Q: A tryptophan on a helix stands out at this site on a bacterial DUF433 domain-containing protein. What does a nanobody need to fit the surface around it?

The target is: MTSTVTYPHIEKVSGEPAKLQRIPRVLVAQIVMDYLAYGWSVEEICRQHPYLKLSEAHAAMTYYFEHQQEINQEIRTEWEQAEQAKSQLLRSPFFVRIQAKGLR

The starting nanobody is: DVQLVESGGGLVQPGGSLRLSCAASGRTSRVYISGWFRQAPGKEREFIGAIFTINDFTYYAVSEKGRFTISRDNSKNTLYLQMNSLRPEDTAVYYCAAEKPRRSRVQSDDDYYWGQGTLVTVSS

The two are predicted to dock like this:
């Protein structure tokens, strides 16, 4: 059965976060966080993450702008899971930097 | 440079509410994330929550359990913290913070602008 809309380089399975097809550990939400938290362009995102292809980062941003509510919720979920785990697997750059600032 | 000034702190009884404000001035066009922290006497400073300026998406420390709400008034460059159902353990100096623009995820202590803080005392 064909999907109604597909995005190059992106995989979305119901109930799971949107992710890259080539590197499934990389979530669309993680790429979008660099844009939201730092205002980085796709070029800068790829400079900071050399394992990403420009086409993948552009696809992630395209997916985000067409699915903002979904991705915003996935960001919130990722942050909540990291907070509950009290883990340095803090995937959000914002959460890691705030906790690491030493304002404890 | 960005200057942040908190206001709205004061004495409030348990169960009460306060709204804190953080007025931002200066080169605010490059501020993409800002938020609130607090520090009680003798304790480490703790994160309360943050807001992204691009889309006003907010998120909060799990411990806040929905009592606090962060919002912005873009026309006034002002960040708000609405605190409801206040308890004596919420007594602290409350700080707003704004993240400096950067080219890297590597953190340093100079990556933030901070306000001077506003004292909130919750007591009978």
């Amino acid at each position: 059965m064909t999907s109604t809309v597909t995005y190059p380089h992106i995989e979305k399975v119901s109930g799971e976060p949107a992710k890259l097809q080539r590197i499934p550990r990389v979530l669309v939400a993680q790429i979008v966080m660099d844009y939201l938290a730092y205002g980085w362009s796709v070029e800068e995102i790829c400079r900071q993450h050399p394992y990403l292809k420009l086409s993948e980062a552009h696809a992630a941003m395209t997916y985000y702008f067409e699915h903002q509510q979904e991705i915003n919720q996935e960001i919130r979920t990722e942050w909540e899971q990291a907070e509950q785990a009290k883990s340095q697997l803090l995937r959000s750059p914002f959460f890691v930097r705030i906790q690491a600032k030493g304002l404890r | 440079d960005v200057q942040l000034v908190e206001s709205g702190g004061g004495l409030v009884q348990p169960g009460g509410s306060l709204r804190l404000s953080c007025a931002a001035s200066g080169r605010t066009s490059r501020v993409y994330i800002s938020g609130w922290f607090r520090q009680a006497p003798g304790k480490e400073r703790e994160f309360i929550g943050a807001i992204f300026t691009i889309n006003d998406f907010t998120y909060y420390a799990v411990s806040e359990k929905g009592r606090f709400t962060i919002s912005r008034d873009n026309s006034k460059n002002t960040l708000y913290l609405q605190m409801n159902s206040l308890r004596p353990e919420d007594t602290a100096v409350y700080y707003c913070a704004a993240e400096k623009p950067r080219r890297s995820r590597v953190q340093s202590d100079d990556d933030y602008y901070w306000g001077q803080g506003t004292l909130v005392t919750v007591s009978s």

A: Single mutants can tell us, each compared with the template, meaning the best design so far. Every structure and binding change here is a computational prediction, not an experimental observation. Residues are numbered sequentially along each chain, not by an antibody scheme.

Q: What does proline in place of Gln107, in the nanobody's CDR3 loop, do?

A: The starting design has no reliable placement on the target, so the glutamine's contacts are unknown. Computed binding goes up, and this mutant becomes the template. Pro107 rests against target Ser92. Proline restricts the backbone, which may help hold the loop in a suitable shape.

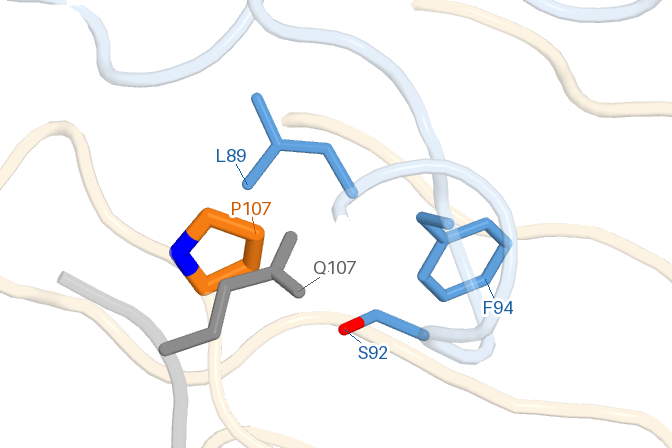
Proline (orange) in place of Gln107 (gray, overlaid on the new pose), with target Leu89, Ser92 and Phe94 in blue. Dashes in these pictures mark polar contacts in a single prediction; the discussion ignores those that don't recur across predictions.

Q: And lysine in place of Arg103, also in CDR3?

A: Arg103 makes a backbone hydrogen bond to target Gln48. Computed binding is about the same, so the template keeps arginine. Lysine preserves the bond, and the nanobody's Phe47 gains a contact with target Pro93. A backbone bond probably depends little on which positive side chain is attached.

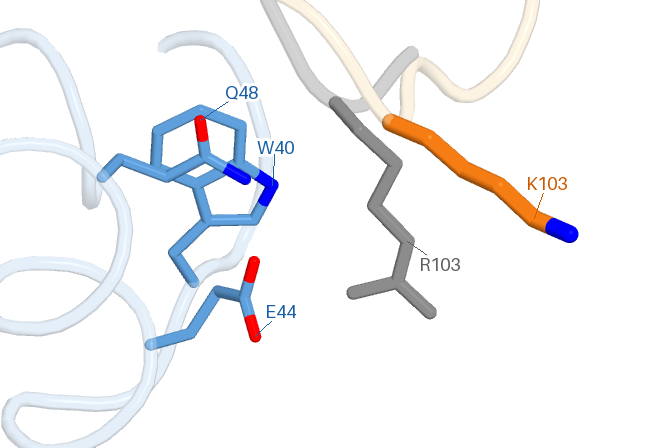
Lysine in place of Arg103, with target Trp40, Glu44 and Gln48.

Q: In CDR1, what about histidine in place of Tyr32?

A: The tyrosine lies across target Ala37, Tyr38 and Gly39, where a helix runs into a loop. The mutant is predicted to bind more weakly, and its placement becomes uncertain. Histidine's smaller, more polar ring may cover this patch less well.

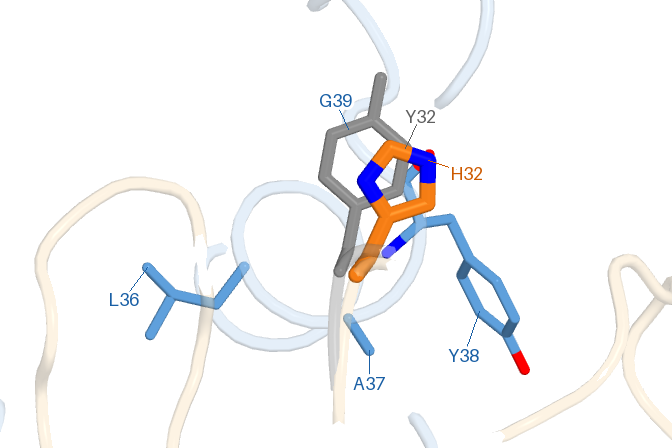
Histidine in place of Tyr32, with target Leu36, Ala37, Tyr38 and Gly39.

Q: How does phenylalanine in place of Asn55, in CDR2, fare?

A: Asn55 hydrogen-bonds to target Tyr64. Computed binding goes down sharply, with no dependable pose. Phenylalanine cannot make that bond, and its ring may be too bulky for the space.

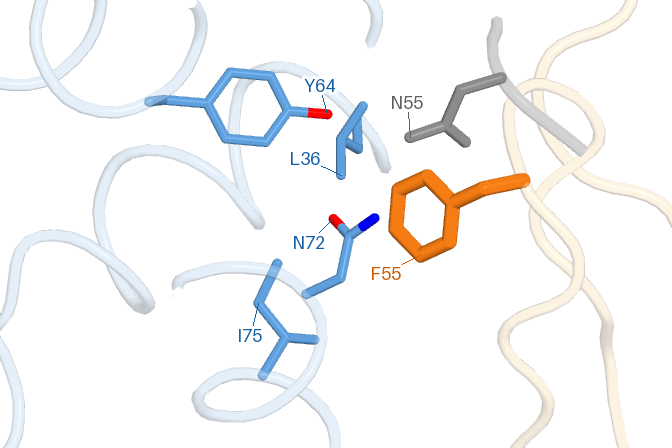
Phenylalanine in place of Asn55, with target Leu36, Tyr64, Asn72 and Ile75.

Q: What happens with glutamine in place of Phe52?

A: This CDR2 ring sits against target Leu36 and Ala37. The mutation is predicted to destabilize the complex greatly, leaving the nanobody's position unclear. A flexible, polar amide is probably a poor partner for those nonpolar side chains.

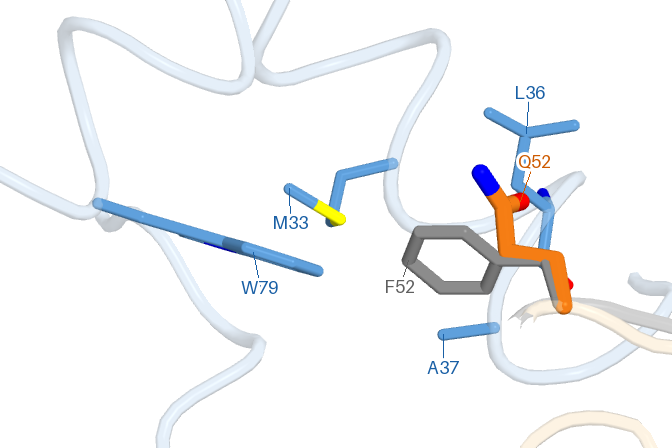
Glutamine in place of Phe52, overlaid on the template's pose, with target Met33, Leu36, Ala37 and Trp79.

Q: And phenylalanine in place of Ile33, in CDR1?

A: Ile33 only grazes target Ala37. The mutant is predicted to bind far more weakly and cannot be placed with confidence. A light contact need not mean spare room: the ring may crowd the interface or the nanobody's own loops.

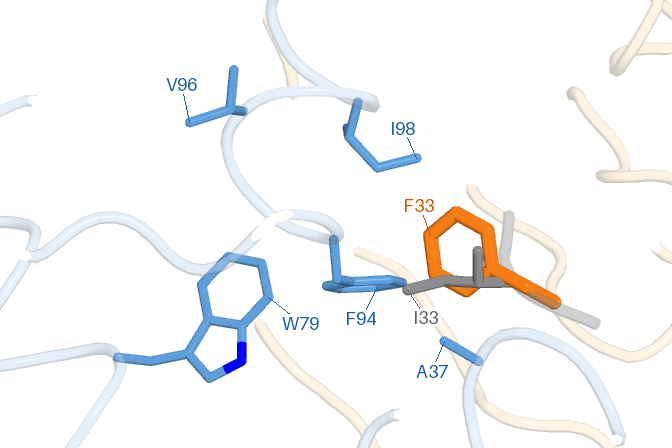
Phenylalanine in place of Ile33, with target Ala37, Trp79, Phe94, Val96 and Ile98.

Q: What does glutamine in place of Asn55 do?

A: Asn55 is the hydrogen-bond partner of target Tyr64. Computed binding drops steeply, and no trustworthy pose emerges. Glutamine carries the same amide one carbon farther out, which suggests that reach matters as well as polarity.

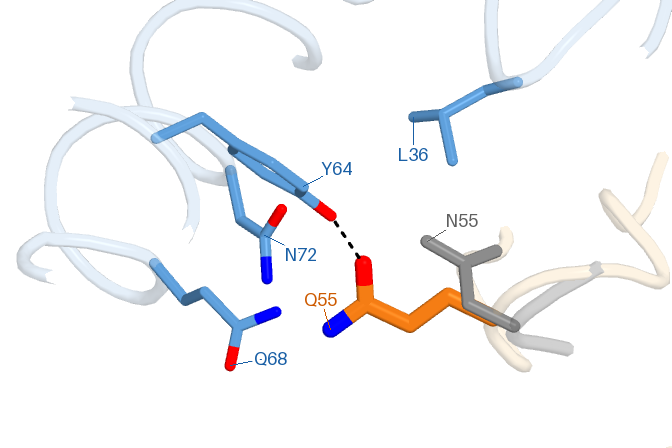
Glutamine in place of Asn55, with target Leu36, Tyr64, Gln68 and Asn72.

Q: Next door, what about phenylalanine in place of Ile54?

A: Ile54 nestles against target Tyr35 and Leu36. Much weaker binding is predicted, with no clear docking arrangement. Both side chains are hydrophobic, so isoleucine's compact, branched shape is probably what suits this helix surface.

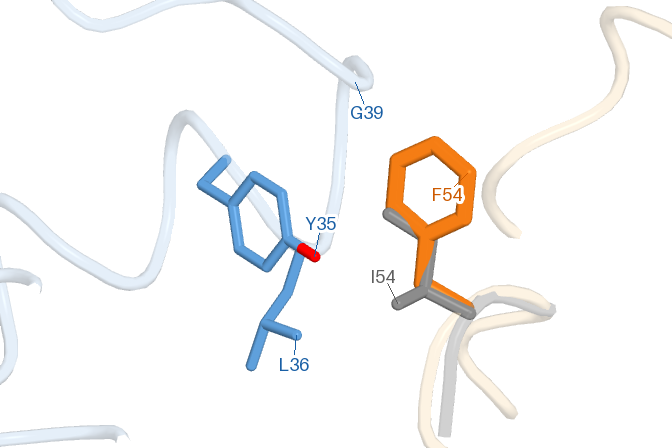
Phenylalanine in place of Ile54, overlaid on the template's pose, with target Tyr35, Leu36 and Gly39.

Q: How about aspartate in place of Thr58?

A: This CDR2 threonine has a backbone hydrogen bond to target Arg76. The mutation is predicted to destabilize the complex severely, and the pose becomes unreliable. A nearby arginine does not guarantee a salt bridge, and losing the branched threonine may disturb the backbone that makes the bond.

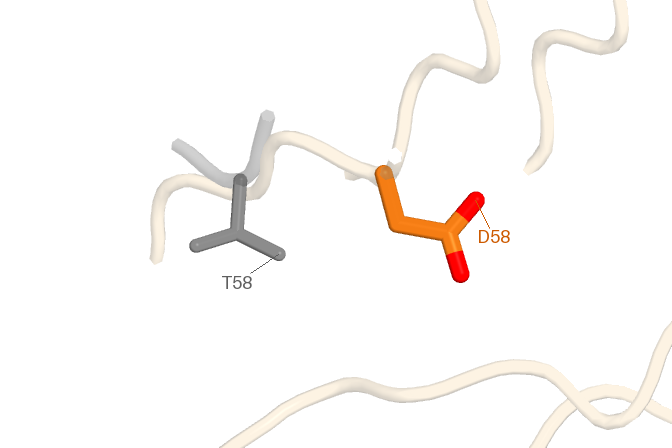
Aspartate in place of Thr58, overlaid on the template's pose, with no target residue near enough to draw.

Q: And aspartate in place of Ala98, at the base of CDR3?

A: Ala98 just brushes target Phe94. This mutant is predicted to bind more tightly, so Asp98 joins Pro107 in the template. The aspartate has no consistent contact with the target, and the contacts leave the gain unexplained.

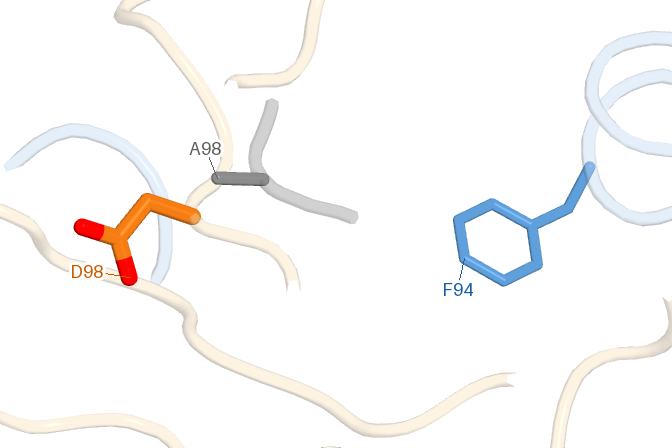
Aspartate in place of Ala98, with target Phe94.

Q: What comes of valine in place of Asn55, the residue bonded to target Tyr64?

A: Computed binding goes down a long way. The nanobody shifts, and valine only skims target Leu36, Tyr64 and Gln68. Together with phenylalanine and glutamine, this suggests that the position needs a hydrogen-bonding group on a short side chain.

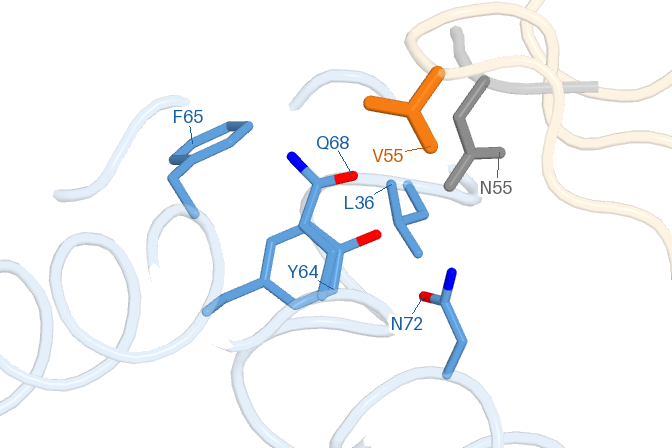
Valine in place of Asn55, with target Leu36, Tyr64, Phe65, Gln68 and Asn72.

Q: What about leucine in place of Phe57, in CDR2?

A: Phe57 leans on target Asn72, Ile75 and Arg76, along a helix. The mutation is predicted to stabilize the complex and is carried into the template. Leucine keeps those partners while the pose shifts, and the nanobody's Asn55 gains packing against target Leu36 and a hydrogen bond to target Asn72. Meanwhile, its Phe37 and Tyr112 lose contact with target Phe94, and its Val62 with target Glu80. The smaller side chain may let CDR2 seat more snugly, outweighing those losses.

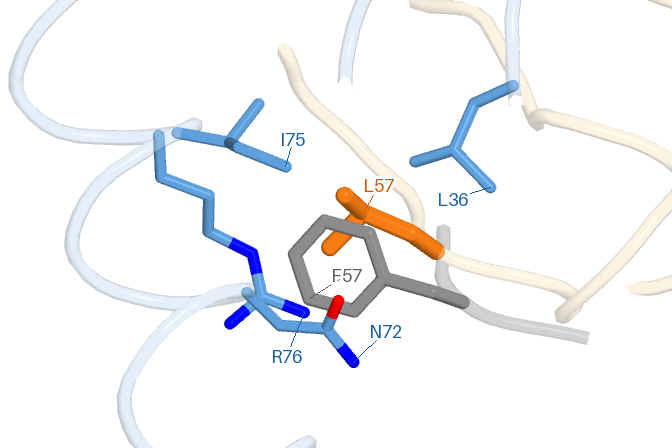
Leucine in place of Phe57, with target Leu36, Asn72, Ile75 and Arg76.

Q: How does arginine in place of Ile54 compare?

A: Ile54 touches both Tyr35 and Leu36 of the target. Computed binding goes down. In a shifted pose, arginine lies against Tyr35 and hydrogen-bonds to its backbone but loses Leu36, while the nanobody's Tyr112 regains target Phe94. The new bond apparently does not repay the loss of compact hydrophobic packing.

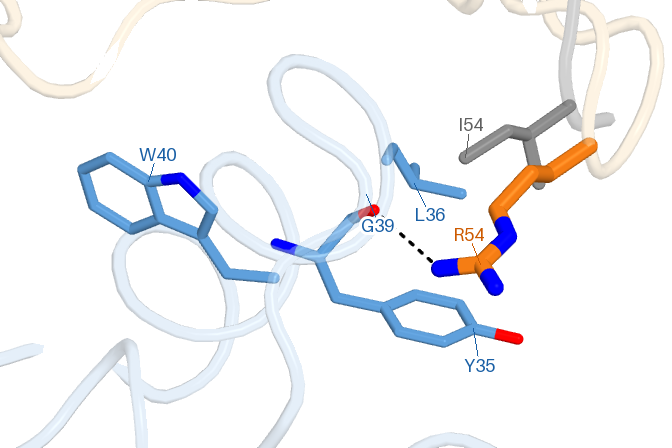
Arginine in place of Ile54, with target Tyr35, Leu36, Gly39 and Trp40.

Q: And tyrosine in place of Leu57?

A: Leu57 sits on target Asn72, Ile75 and Arg76. The mutant is predicted to bind much more weakly, with no convincing placement. Since leucine also outranks phenylalanine, an aromatic ring seems too bulky here, and the hydroxyl may add to the difficulty.

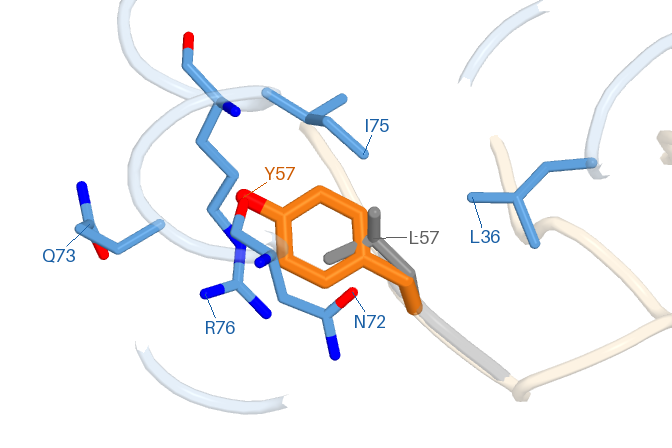
Tyrosine in place of Leu57, overlaid on the template's pose, with target Leu36, Asn72, Gln73, Ile75 and Arg76.

Q: In CDR3, what does leucine in place of Tyr112 do?

A: Tyr112 has no persistent target contact in this template. Computed binding falls sharply, and the pose is uncertain. Contacts do not account for this, though the tyrosine may support the loop's shape.

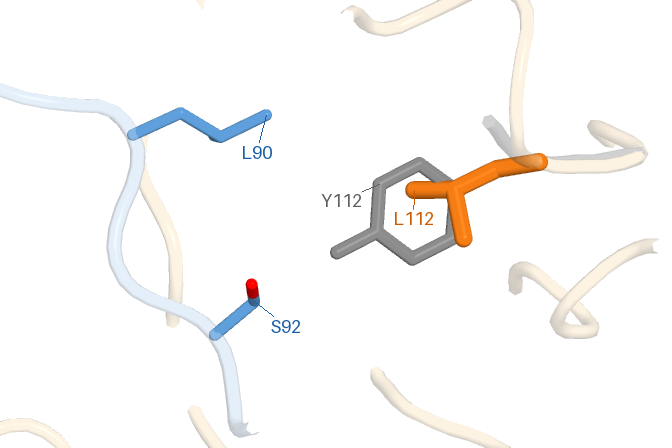
Leucine in place of Tyr112, overlaid on the template's pose, with target Leu90 and Ser92.

Q: What about lysine in place of Arg102?

A: This CDR3 arginine lightly touches target Tyr38. Predicted binding is essentially unchanged, and the template stays as it is. The pose shifts, but lysine makes the same glancing contact, so either long, positive side chain seems to serve.

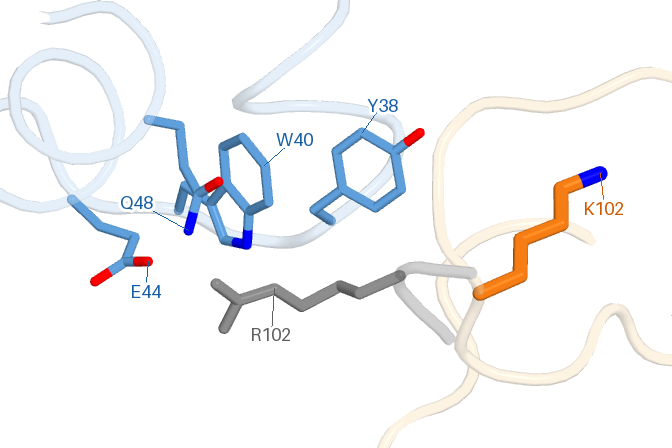
Lysine in place of Arg102, with target Tyr38, Trp40, Glu44 and Gln48.

Q: And glutamate in place of Tyr112, which lacks a regular partner on the target?

A: That mutation is predicted to destabilize the complex strongly. The nanobody moves and glutamate meets target Phe94, so an added contact need not be a benefit. Neither leucine nor glutamate substitutes for tyrosine, which hints at a structural role for its ring.

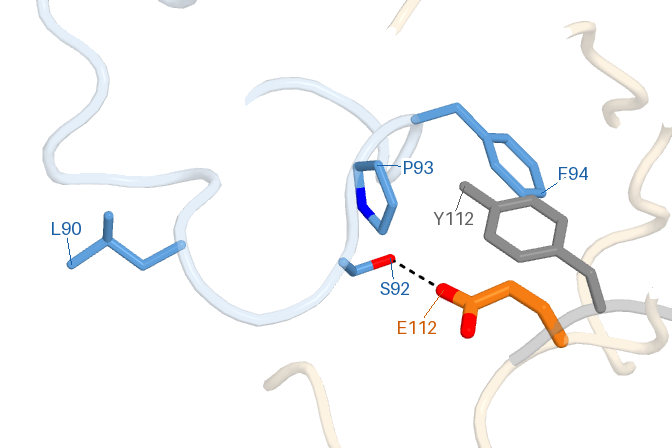
Glutamate in place of Tyr112, with target Leu90, Ser92, Pro93 and Phe94.

Q: How does isoleucine in place of Tyr32 fare?

A: Tyr32 covers target Ala37, Tyr38 and Gly39. Far weaker binding is predicted, without a reliable pose. As histidine also falls short, this patch probably favors a broad aromatic face over a small ring or an aliphatic chain.

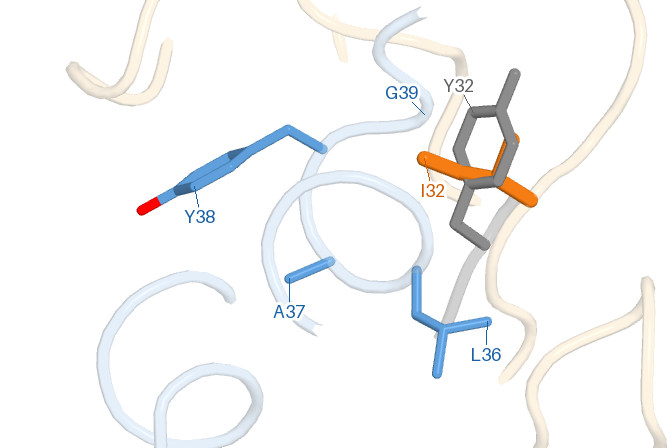
Isoleucine in place of Tyr32, with target Leu36, Ala37, Tyr38 and Gly39.

Q: Which design ranks best overall?

A: It is the template with proline in place of Gln107, aspartate in place of Ala98 and leucine in place of Phe57. It is predicted to bind far more tightly than the start, and its modelled interface is moderately confident.

Its sequence is: DVQLVESGGGLVQPGGSLRLSCAASGRTSRVYISGWFRQAPGKEREFIGAIFTINDLTYYAVSEKGRFTISRDNSKNTLYLQMNSLRPEDTAVYYCADEKPRRSRVPSDDDYYWGQGTLVTVSS

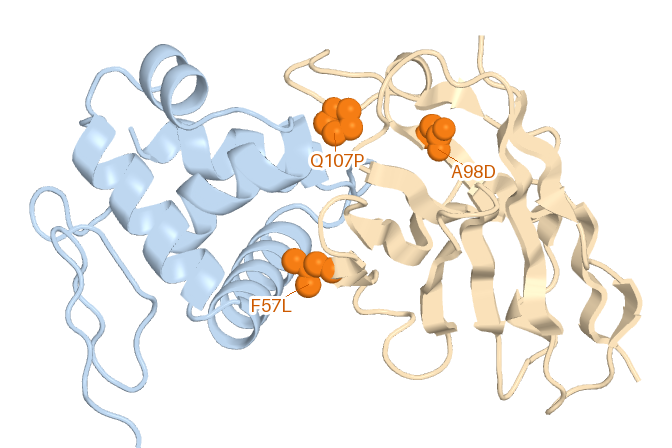
The whole final complex, with the target pale blue, the nanobody pale orange and side chains that differ from the start as orange spheres.

Q: So what does this target want from a binder?

A: The predictions favor close packing over the target's stretch from Tyr35 to Gly39, with aromatic rings at nanobody positions 32 and 52 and compact isoleucines at 33 and 54. In CDR2 they also favor a short amide at 55 to reach target Tyr64 and Asn72, leucine at 57 against the helix carrying target Ile75, and threonine at 58, with its backbone bond to target Arg76.

The target's tryptophan, Trp79, meets the nanobody's Phe47 and Tyr59, and target Glu83 meets framework Val62 through packing and a backbone hydrogen bond, though no mutant tests those positions. In CDR3, Asp98, Pro107 and Tyr112 are favored despite lying outside the main final contacts, while arginine and lysine do about equally well at 102 and 103.

The predictions argue against aromatic bulk at 33, 54, 55 and 57, against glutamine at 52, arginine at 54 or aspartate at 58, against lengthening or removing the amide at 55, and against giving up the tyrosine at 32 or 112.